# Side-chain substitutions in a minibinder against an FHA domain-containing protein

A loop tyrosine, offering both an aromatic face and a hydroxyl group, distinguishes this otherwise largely polar, arginine-rich site. It belongs to an FHA domain-containing protein from Pseudonocardiaceae, the target of a 75-residue helical minibinder.

Target sequence: MICAVCGHGNPAGAATCQICGNPLVVAARQETTQAPAVLTCPSCGATVPDPANLVCVECLTTLGAPPGGPSVAFTGWRVALPNPGSVLLGRDPEQSPSAGHLAPHDNVSRRHATVGVEPDGSMWVRDEYSANGTFVNDVPVPAGRTVPVSAGDRVRLASDVEAVVEP

Starting binder: SREEELKRLEKLMLFAVKKVNKYRYLLQEKGQDDKDYENWQKYKKRFYRLFNRYRKLAEKGEGEGFLRSIWRDYQ

Predicted complex (target, then binder):
Amino acid sequence: MICAVCGHGNPAGAATCQICGNPLVVAARQETTQAPAVLTCPSCGATVPDPANLVCVECLTTLGAPPGGPSVAFTGWRVALPNPGSVLLGRDPEQSPSAGHLAPHDNVSRRHATVGVEPDGSMWVRDEYSANGTFVNDVPVPAGRTVPVSAGDRVRLASDVEAVVEP
Amino acid sequence: SREEELKRLEKLMLFAVKKVNKYRYLLQEKGQDDKDYENWQKYKKRFYRLFNRYRKLAEKGEGEGFLRSIWRDYQ
Repeated sequence: MICAVCGHGNPAGAATCQICGNPLVVAARQETTQAPAVLTCPSCGATVPDPANLVCVECLTTLGAPPGGPSVAFTGWRVALPNPGSVLLGRDPEQSPSAGHLAPHDNVSRRHATVGVEPDGSMWVRDEYSANGTFVNDVPVPAGRTVPVSAGDRVRLASDVEAVVEP
Repeated sequence: SREEELKRLEKLMLFAVKKVNKYRYLLQEKGQDDKDYENWQKYKKRFYRLFNRYRKLAEKGEGEGFLRSIWRDYQ
């Protein structure tokens, strides 16, 4: 909820860290107008005194970028995708930023799947030879293979950990 | 005895998992290779066979810690 990069989500980067699953940014403040000009970072909860700040100084989450930065949204948490770039999903804390969230899931591999974004904005998922499989809309991704994905697609790790691709 | 067979199965599973992880690592680092893929599949099948044999032989509650640990190592 609070400590994701503010680069997710929707329209102009003034607004919302809906990217990380947290409402923050200028648009949320404008809609409520109850707080002073002070915002909080959705990733870590730190005070953001200037809505024009591009980055949270505490956790380095992007604040002023469009919230539409692509992400993979799990139940109760999400992973910002570098644009361009890729991120490994798995239980190995040395290789996956989401390892803490995935650690309780015994059926998820240490290196399970990679989600990537190409410079042209196209997105993909690669299965990393996972023990229990990677699925896109319930269709298995062949071991070691890459398949395209789009916003709204469901990516499932093993039988029990599912996320939705967000633009 | 049953206890001796369970310990034998544990040793065989540890070996199988070591092999699974070896070939998976090679595939992950060096890319698809038919021989490595075949070995990965071979030791995966062996691991599942041993795992299921162990579960059928073990009494209720017996070996649960080992089974969870080896399952996570297999991943």

All structures and effects described here were computed, with predicted complexes judged at their interface, and none was measured. Each trial altered the working design, the best binder up to that point, and was compared with it. Substituted residues always belong to the binder.

## 1. Position 27

Changing leucine 27 to phenylalanine, in helix 1, was expected to reduce affinity sharply. Leu27 had rested against the target's Tyr129, whereas the variant could not be placed reliably. The larger, rigid ring may not have fitted that space.

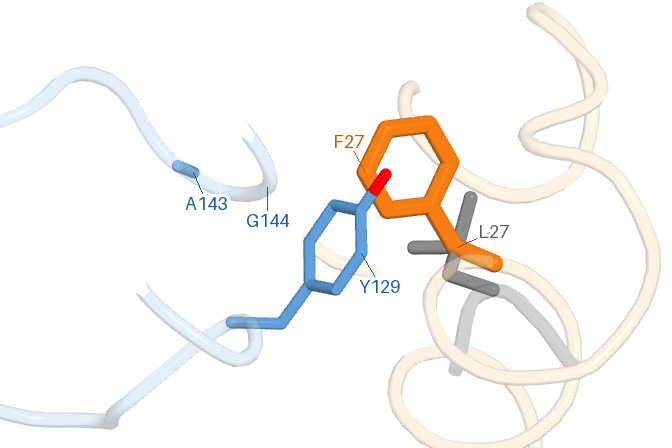
Leucine 27 to phenylalanine, overlaid on the earlier pose near the target's Tyr129, Ala143 and Gly144, with the old side chain gray, the new one orange and target residues blue. Throughout, dashed lines are the polar contacts of just the one model drawn; the description keeps to bonds found in a majority of the models.

## 2. Position 44

With lysine 44 changed to methionine in helix 2, the design came out far behind in the prediction. Its binding position became uncertain, although Lys44 had held no stable contact with the target. The contacts left this loss unexplained.

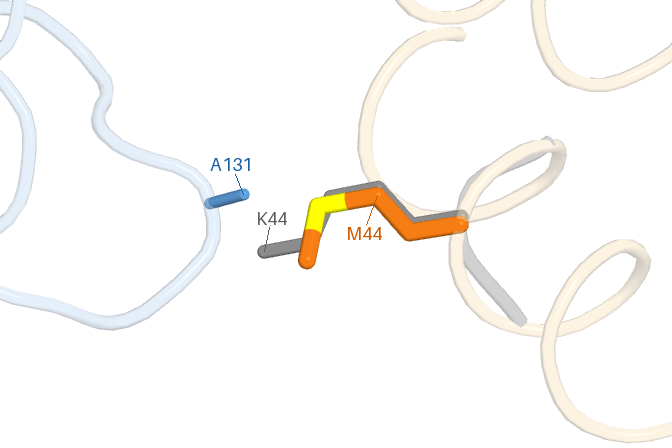
Lysine 44 to methionine, overlaid on the earlier pose near the target's Ala131.

## 3. Positions 24, 72 and 75

Arginine 24 to histidine, arginine 72 to phenylalanine and glutamine 75 to leucine were together expected to reduce affinity greatly. No dependable complex emerged. Arg24 had lain against the target's Tyr129, Arg72 had formed a salt bridge with its Asp106, and Gln75 had hydrogen-bonded to its Asn132. Hydrophobic side chains at 72 and 75 could not reproduce those polar bonds, a plausible but unseparated cause.

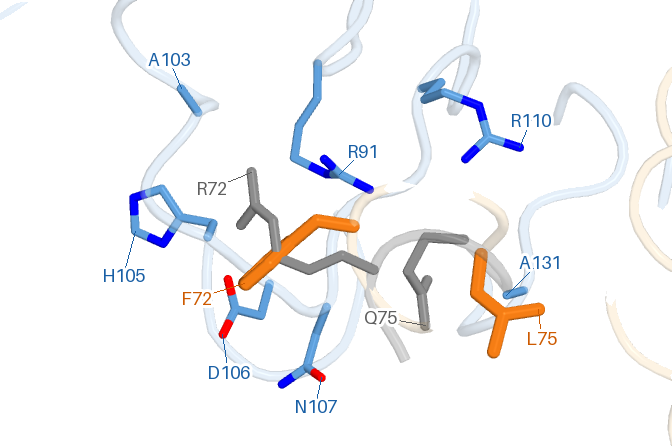
Glutamine 75 to leucine and arginine 72 to phenylalanine, overlaid on the earlier pose near the target's Arg91, Asp106 and Asn107.

## 4. Position 75

Shortening the last residue, glutamine 75 to asparagine, was expected to enhance affinity. Asn75 preserved the packing along the target's Asn107, Val108 and Ser109 and the hydrogen bonds to its Asn132 and Arg110 backbone. It added bonds to the target's Asp106 backbone and Ser109 side chain, suggesting that an amide one carbon shorter suited this loop better. The variant became the working design.

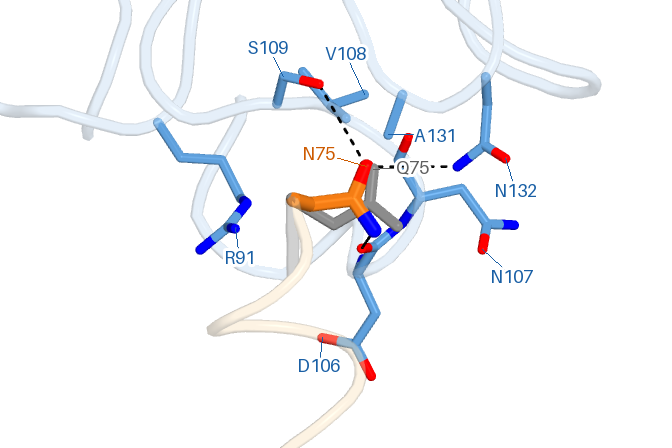
Glutamine 75 to asparagine among the target's Asp106, Asn107, Ser109 and Asn132.

## 5. Positions 21, 24 and 73

The combination of asparagine 21 to glutamine, arginine 24 to glutamate and aspartate 73 to glutamate came out far behind in the prediction. All three original residues had been near the target's Arg110, with Asn21 and the Asp73 backbone hydrogen-bonding to it. Adding negative charge beside that arginine might have seemed attractive, yet the variant lacked a credible pose. Altered reach or disruption of Arg24's packing on the target's Tyr129 could have been responsible.

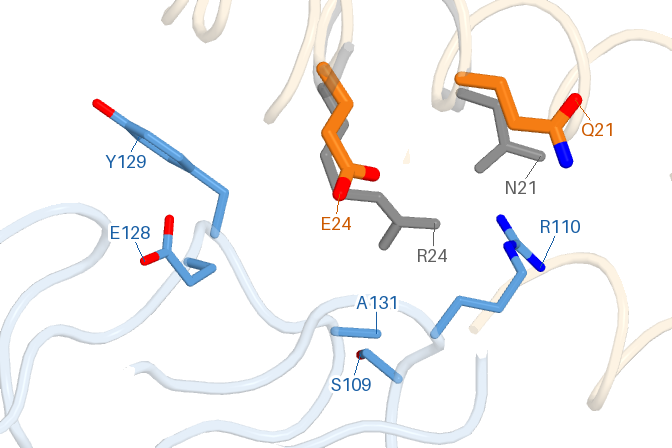
Arginine 24 to glutamate and asparagine 21 to glutamine, overlaid on the earlier pose near the target's Arg110 and Tyr129.

## 6. Position 28

Glutamine 28 to histidine, in helix 1, was expected to reduce affinity substantially. His28 retained hydrogen bonds to the target's Arg111 and Glu128 backbone, and both it and the binder's Tyr37 now leaned on the target's Tyr129. The binder's Glu29 lost its salt bridge to the target's Arg111, but the contacts hardly accounted for so large a decline.

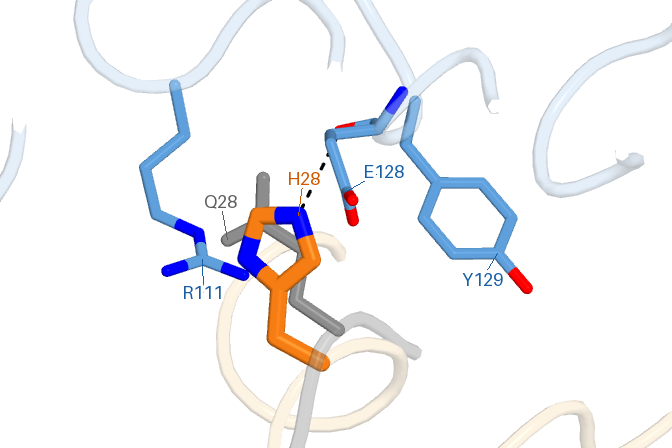
Glutamine 28 to histidine beside the target's Arg111, Glu128 and Tyr129.

## 7. Positions 24, 29 and 37

A steep reduction in affinity was expected from arginine 24 to valine, glutamate 29 to arginine and tyrosine 37 to lysine. The model found no convincing placement. Reversing the charge at 29 replaced a salt-bridge partner of the target's Arg111 with a potentially repulsive group, while the other substitutions removed a long side chain and a ring near its Tyr129. Any of these could have contributed.

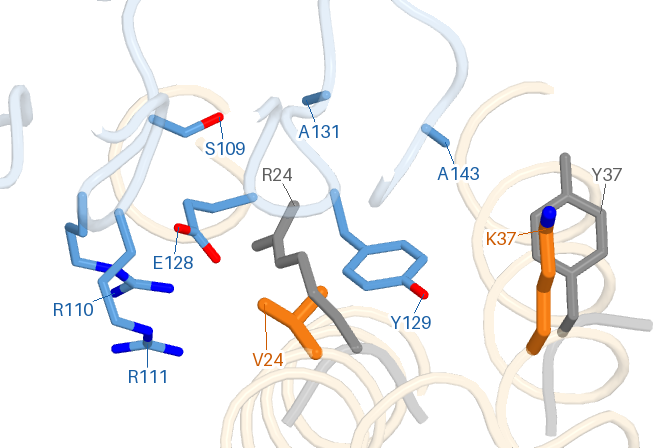
Arginine 24 to valine and tyrosine 37 to lysine near the target's Arg110, Tyr129 and Ala143.

## 8. Positions 28, 37 and 48

Glutamine 28 to histidine, tyrosine 37 to phenylalanine and tyrosine 48 to arginine together came out ahead in the prediction. Both helix 2 tyrosines had only grazed the target. Phe37 now packed against its Tyr129 and Ala143, and Arg48 hydrogen-bonded to its Asn132 and Ala131 backbone. His28 behaved as in trial 6, and the binder's Glu29 again lost its salt bridge, so that loss alone could not explain the earlier decline. The benefit probably involved Phe37, Arg48 or both. All three substitutions were carried forward.

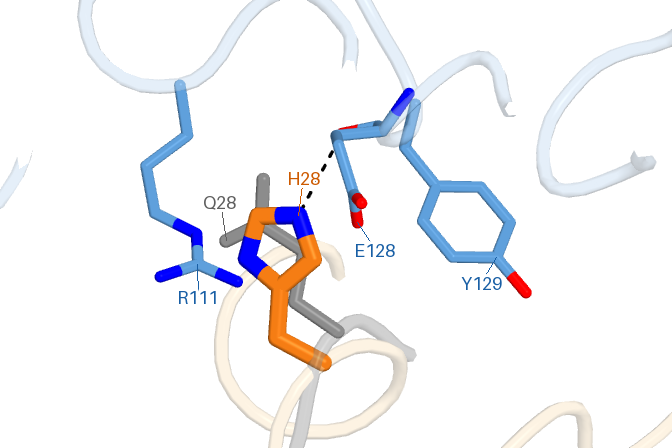
Glutamine 28 to histidine with the target's Arg111, Glu128 and Tyr129.

## 9. Position 18

Lysine 18 to glutamate left predicted affinity essentially unchanged. Neither residue engaged the target consistently from this part of helix 1, which may explain why the charge reversal was tolerated. It was not retained.

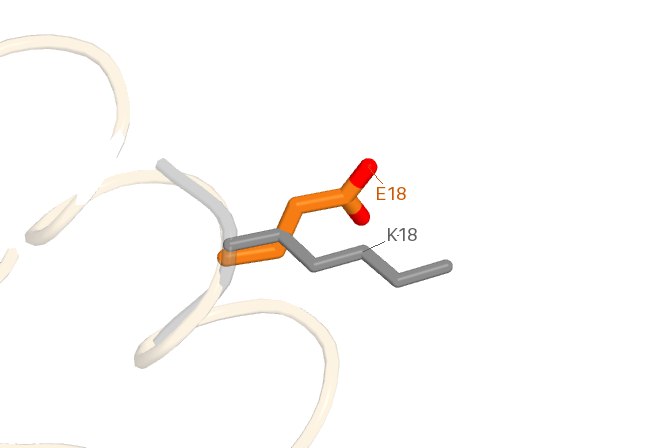
Lysine 18 to glutamate, with no target residue near enough to show.

## 10. Position 74

Tyrosine 74 to phenylalanine, in helix 3, came out level in the prediction. Either ring lay against the target's Ala131, so the hydroxyl appeared dispensable. The working design kept its tyrosine.

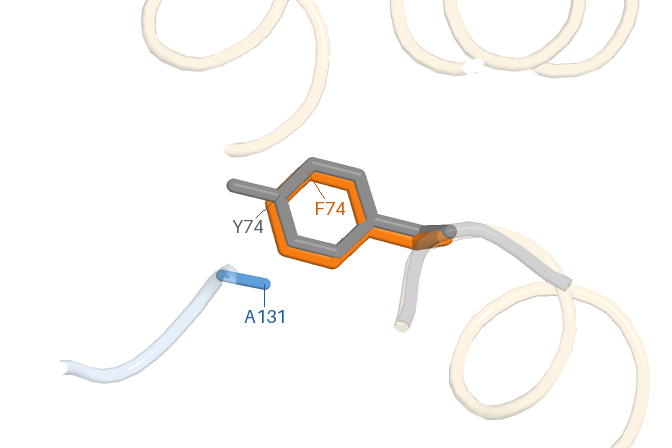
Tyrosine 74 to phenylalanine beside the target's Ala131.

## 11. Positions 19, 36 and 64

Lysine 19 to leucine, aspartate 36 to asparagine and glutamate 64 to isoleucine were expected to have little effect on affinity. These positions, one in each helix, made no lasting target contact before or afterwards. None of the substitutions was adopted.

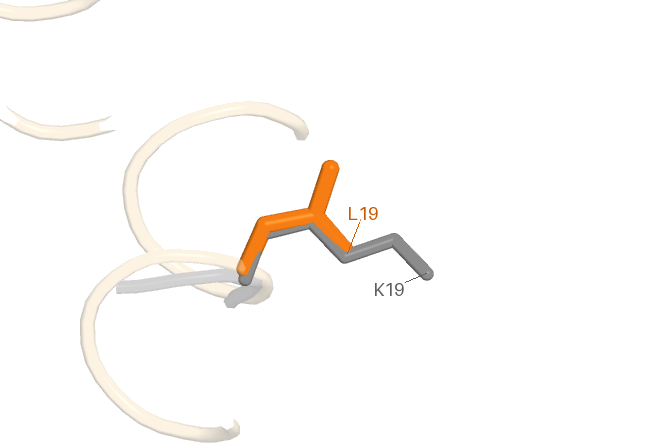
Lysine 19 to leucine, with no target residue within drawing range.

## 12. Positions 40, 48 and 72

Tryptophan 40 to tyrosine, arginine 48 to isoleucine and arginine 72 to histidine came out far behind in the prediction. Tyr40 stayed on the target's Tyr129 but no longer covered its Ala143, and Ile48 lost both of the arginine's hydrogen bonds. His72 hydrogen-bonded to the target's Arg91 and Asp106, but the salt bridges from binder positions 68 and 72 to Asp106 disappeared. The penalty may have been spread across these losses.

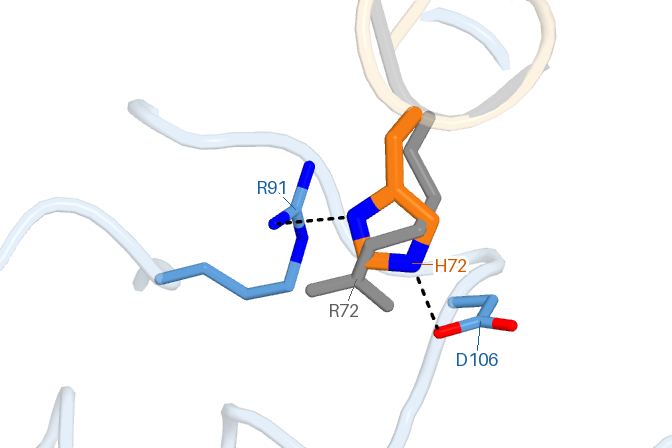
Arginine 72 to histidine near the target's Arg91 and Asp106, with the old binder overlaid on the new pose.

## 13. Positions 44, 72 and 75

Lysine 44 to glutamine, arginine 72 to aspartate and asparagine 75 to histidine were expected to reduce affinity markedly. Position 44 remained peripheral. Asp72 paired with the target's Arg91, but neither it nor the binder's Arg68 held the target's Asp106. His75 kept a hydrogen bond to the target's Asn132 while losing those to its Asp106 and Ser109. One new salt bridge apparently could not compensate.

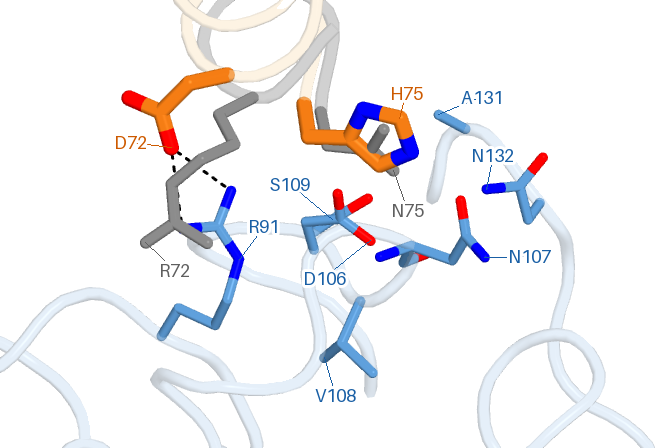
Asparagine 75 to histidine and arginine 72 to aspartate near the target's Arg91, Asp106, Ser109 and Asn132.

## 14. Positions 21, 28 and 32

The prediction was roughly even for asparagine 21 to histidine, histidine 28 to arginine and glutamine 32 to proline. His21 preserved the hydrogen bond to the target's Arg110, with which the binder's Asp73 gained a salt bridge. Arg28 kept similar packing but brought positive charge near the target's Arg111. Contacts with the target's Tyr129 were lost at binder loop position 32 and at Phe37. Gains and losses may have cancelled, and the working design stood.

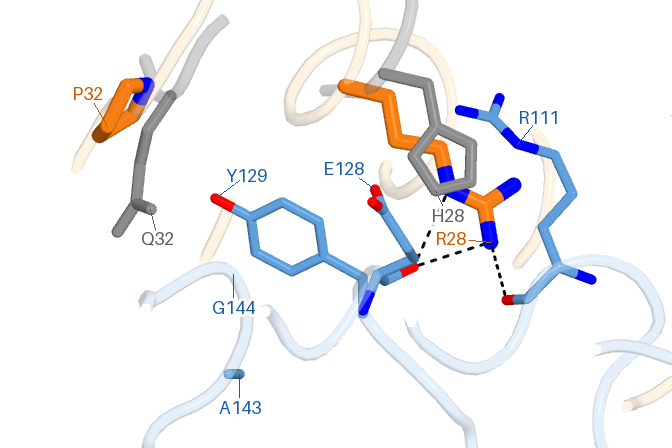
Histidine 28 to arginine and glutamine 32 to proline near the target's Arg111, Glu128 and Tyr129.

## 15. Positions 15, 32 and 74

Phenylalanine 15 to glutamate, glutamine 32 to proline and tyrosine 74 to phenylalanine were jointly expected to enhance affinity. Position 15 in helix 1 had no steady contact either way, Pro32 gave up a hydrogen bond to the target's Tyr129, and Phe74 remained on its Ala131. The binder's Glu29 recovered its salt bridge with the target's Arg111, hinting at an indirect effect that could not be assigned to one substitution. All three entered the working design.

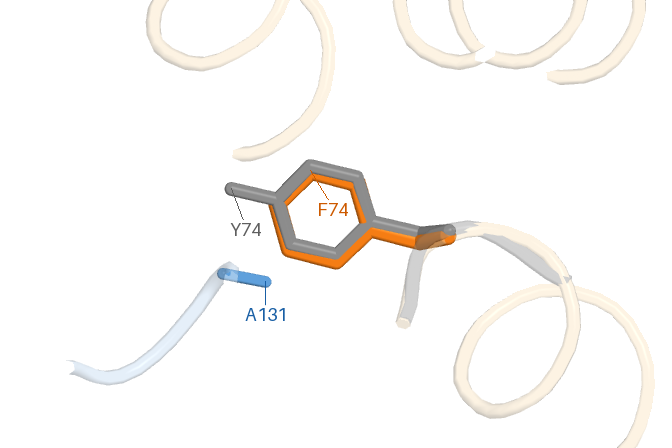
Tyrosine 74 to phenylalanine against the target's Ala131.

## 16. Positions 24, 28 and 72

With arginine 24 to tyrosine, histidine 28 to serine and arginine 72 to aspartate, the design came out far behind in the prediction. No trustworthy pose was obtained. Arg24 and His28 had both packed on the target's Tyr129, and Arg72 had paired with its Asp106. Disturbing both regions at once probably removed too much support.

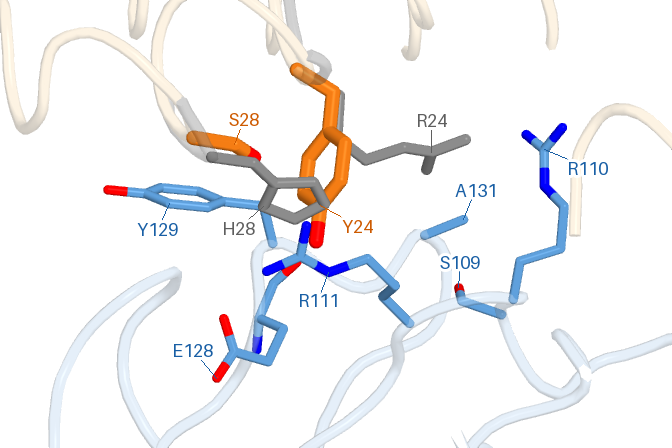
Arginine 24 to tyrosine and histidine 28 to serine, overlaid on the earlier pose near the target's Arg110, Arg111 and Tyr129.

## What the target favored

The best design was that of trial 15, which combined Glu15, His28, Pro32, Phe37, Arg48, Phe74 and Asn75. It came out far ahead of the starting binder in the prediction, with a confidently modelled interface.

Final binder: SREEELKRLEKLMLEAVKKVNKYRYLLHEKGPDDKDFENWQKYKKRFRRLFNRYRKLAEKGEGEGFLRSIWRDFN

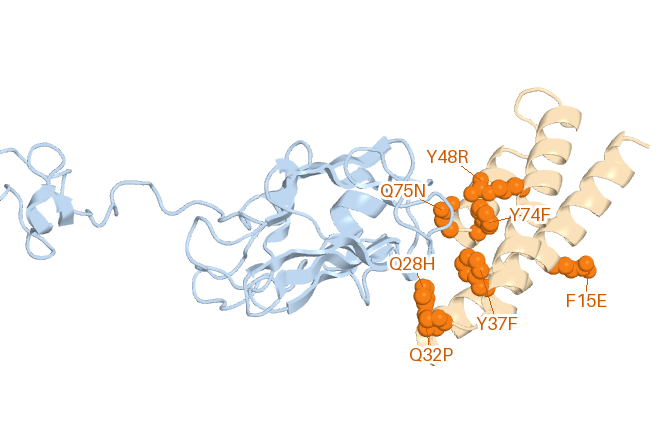
The final complex, with the target pale blue, the binder pale orange and the side chains that differ from the start as orange spheres.

The predictions favored close packing around the target's Tyr129, supplied by the binder's Arg24, Leu27, His28, Phe37 and Trp40, although histidine at 28 was acceptable only alongside other substitutions. Along the polar loops they favored a short amide at binder position 75, the only improvement traced to a single substitution. The best design also presented Arg68 and Arg72 to the target's Asp106, Asn21 and Asp73 to its Arg110, Glu29 to its Arg111, and Arg48 to its Asn132. A ring at 74 covered the target's Ala131 without needing a hydroxyl.

The predictions argued against phenylalanine at binder position 27 and methionine at 44. Every variant replacing Arg24 or Arg72 also fell far behind, though always with other substitutions present, so both arginines were best left in place despite the positive target residues beside them.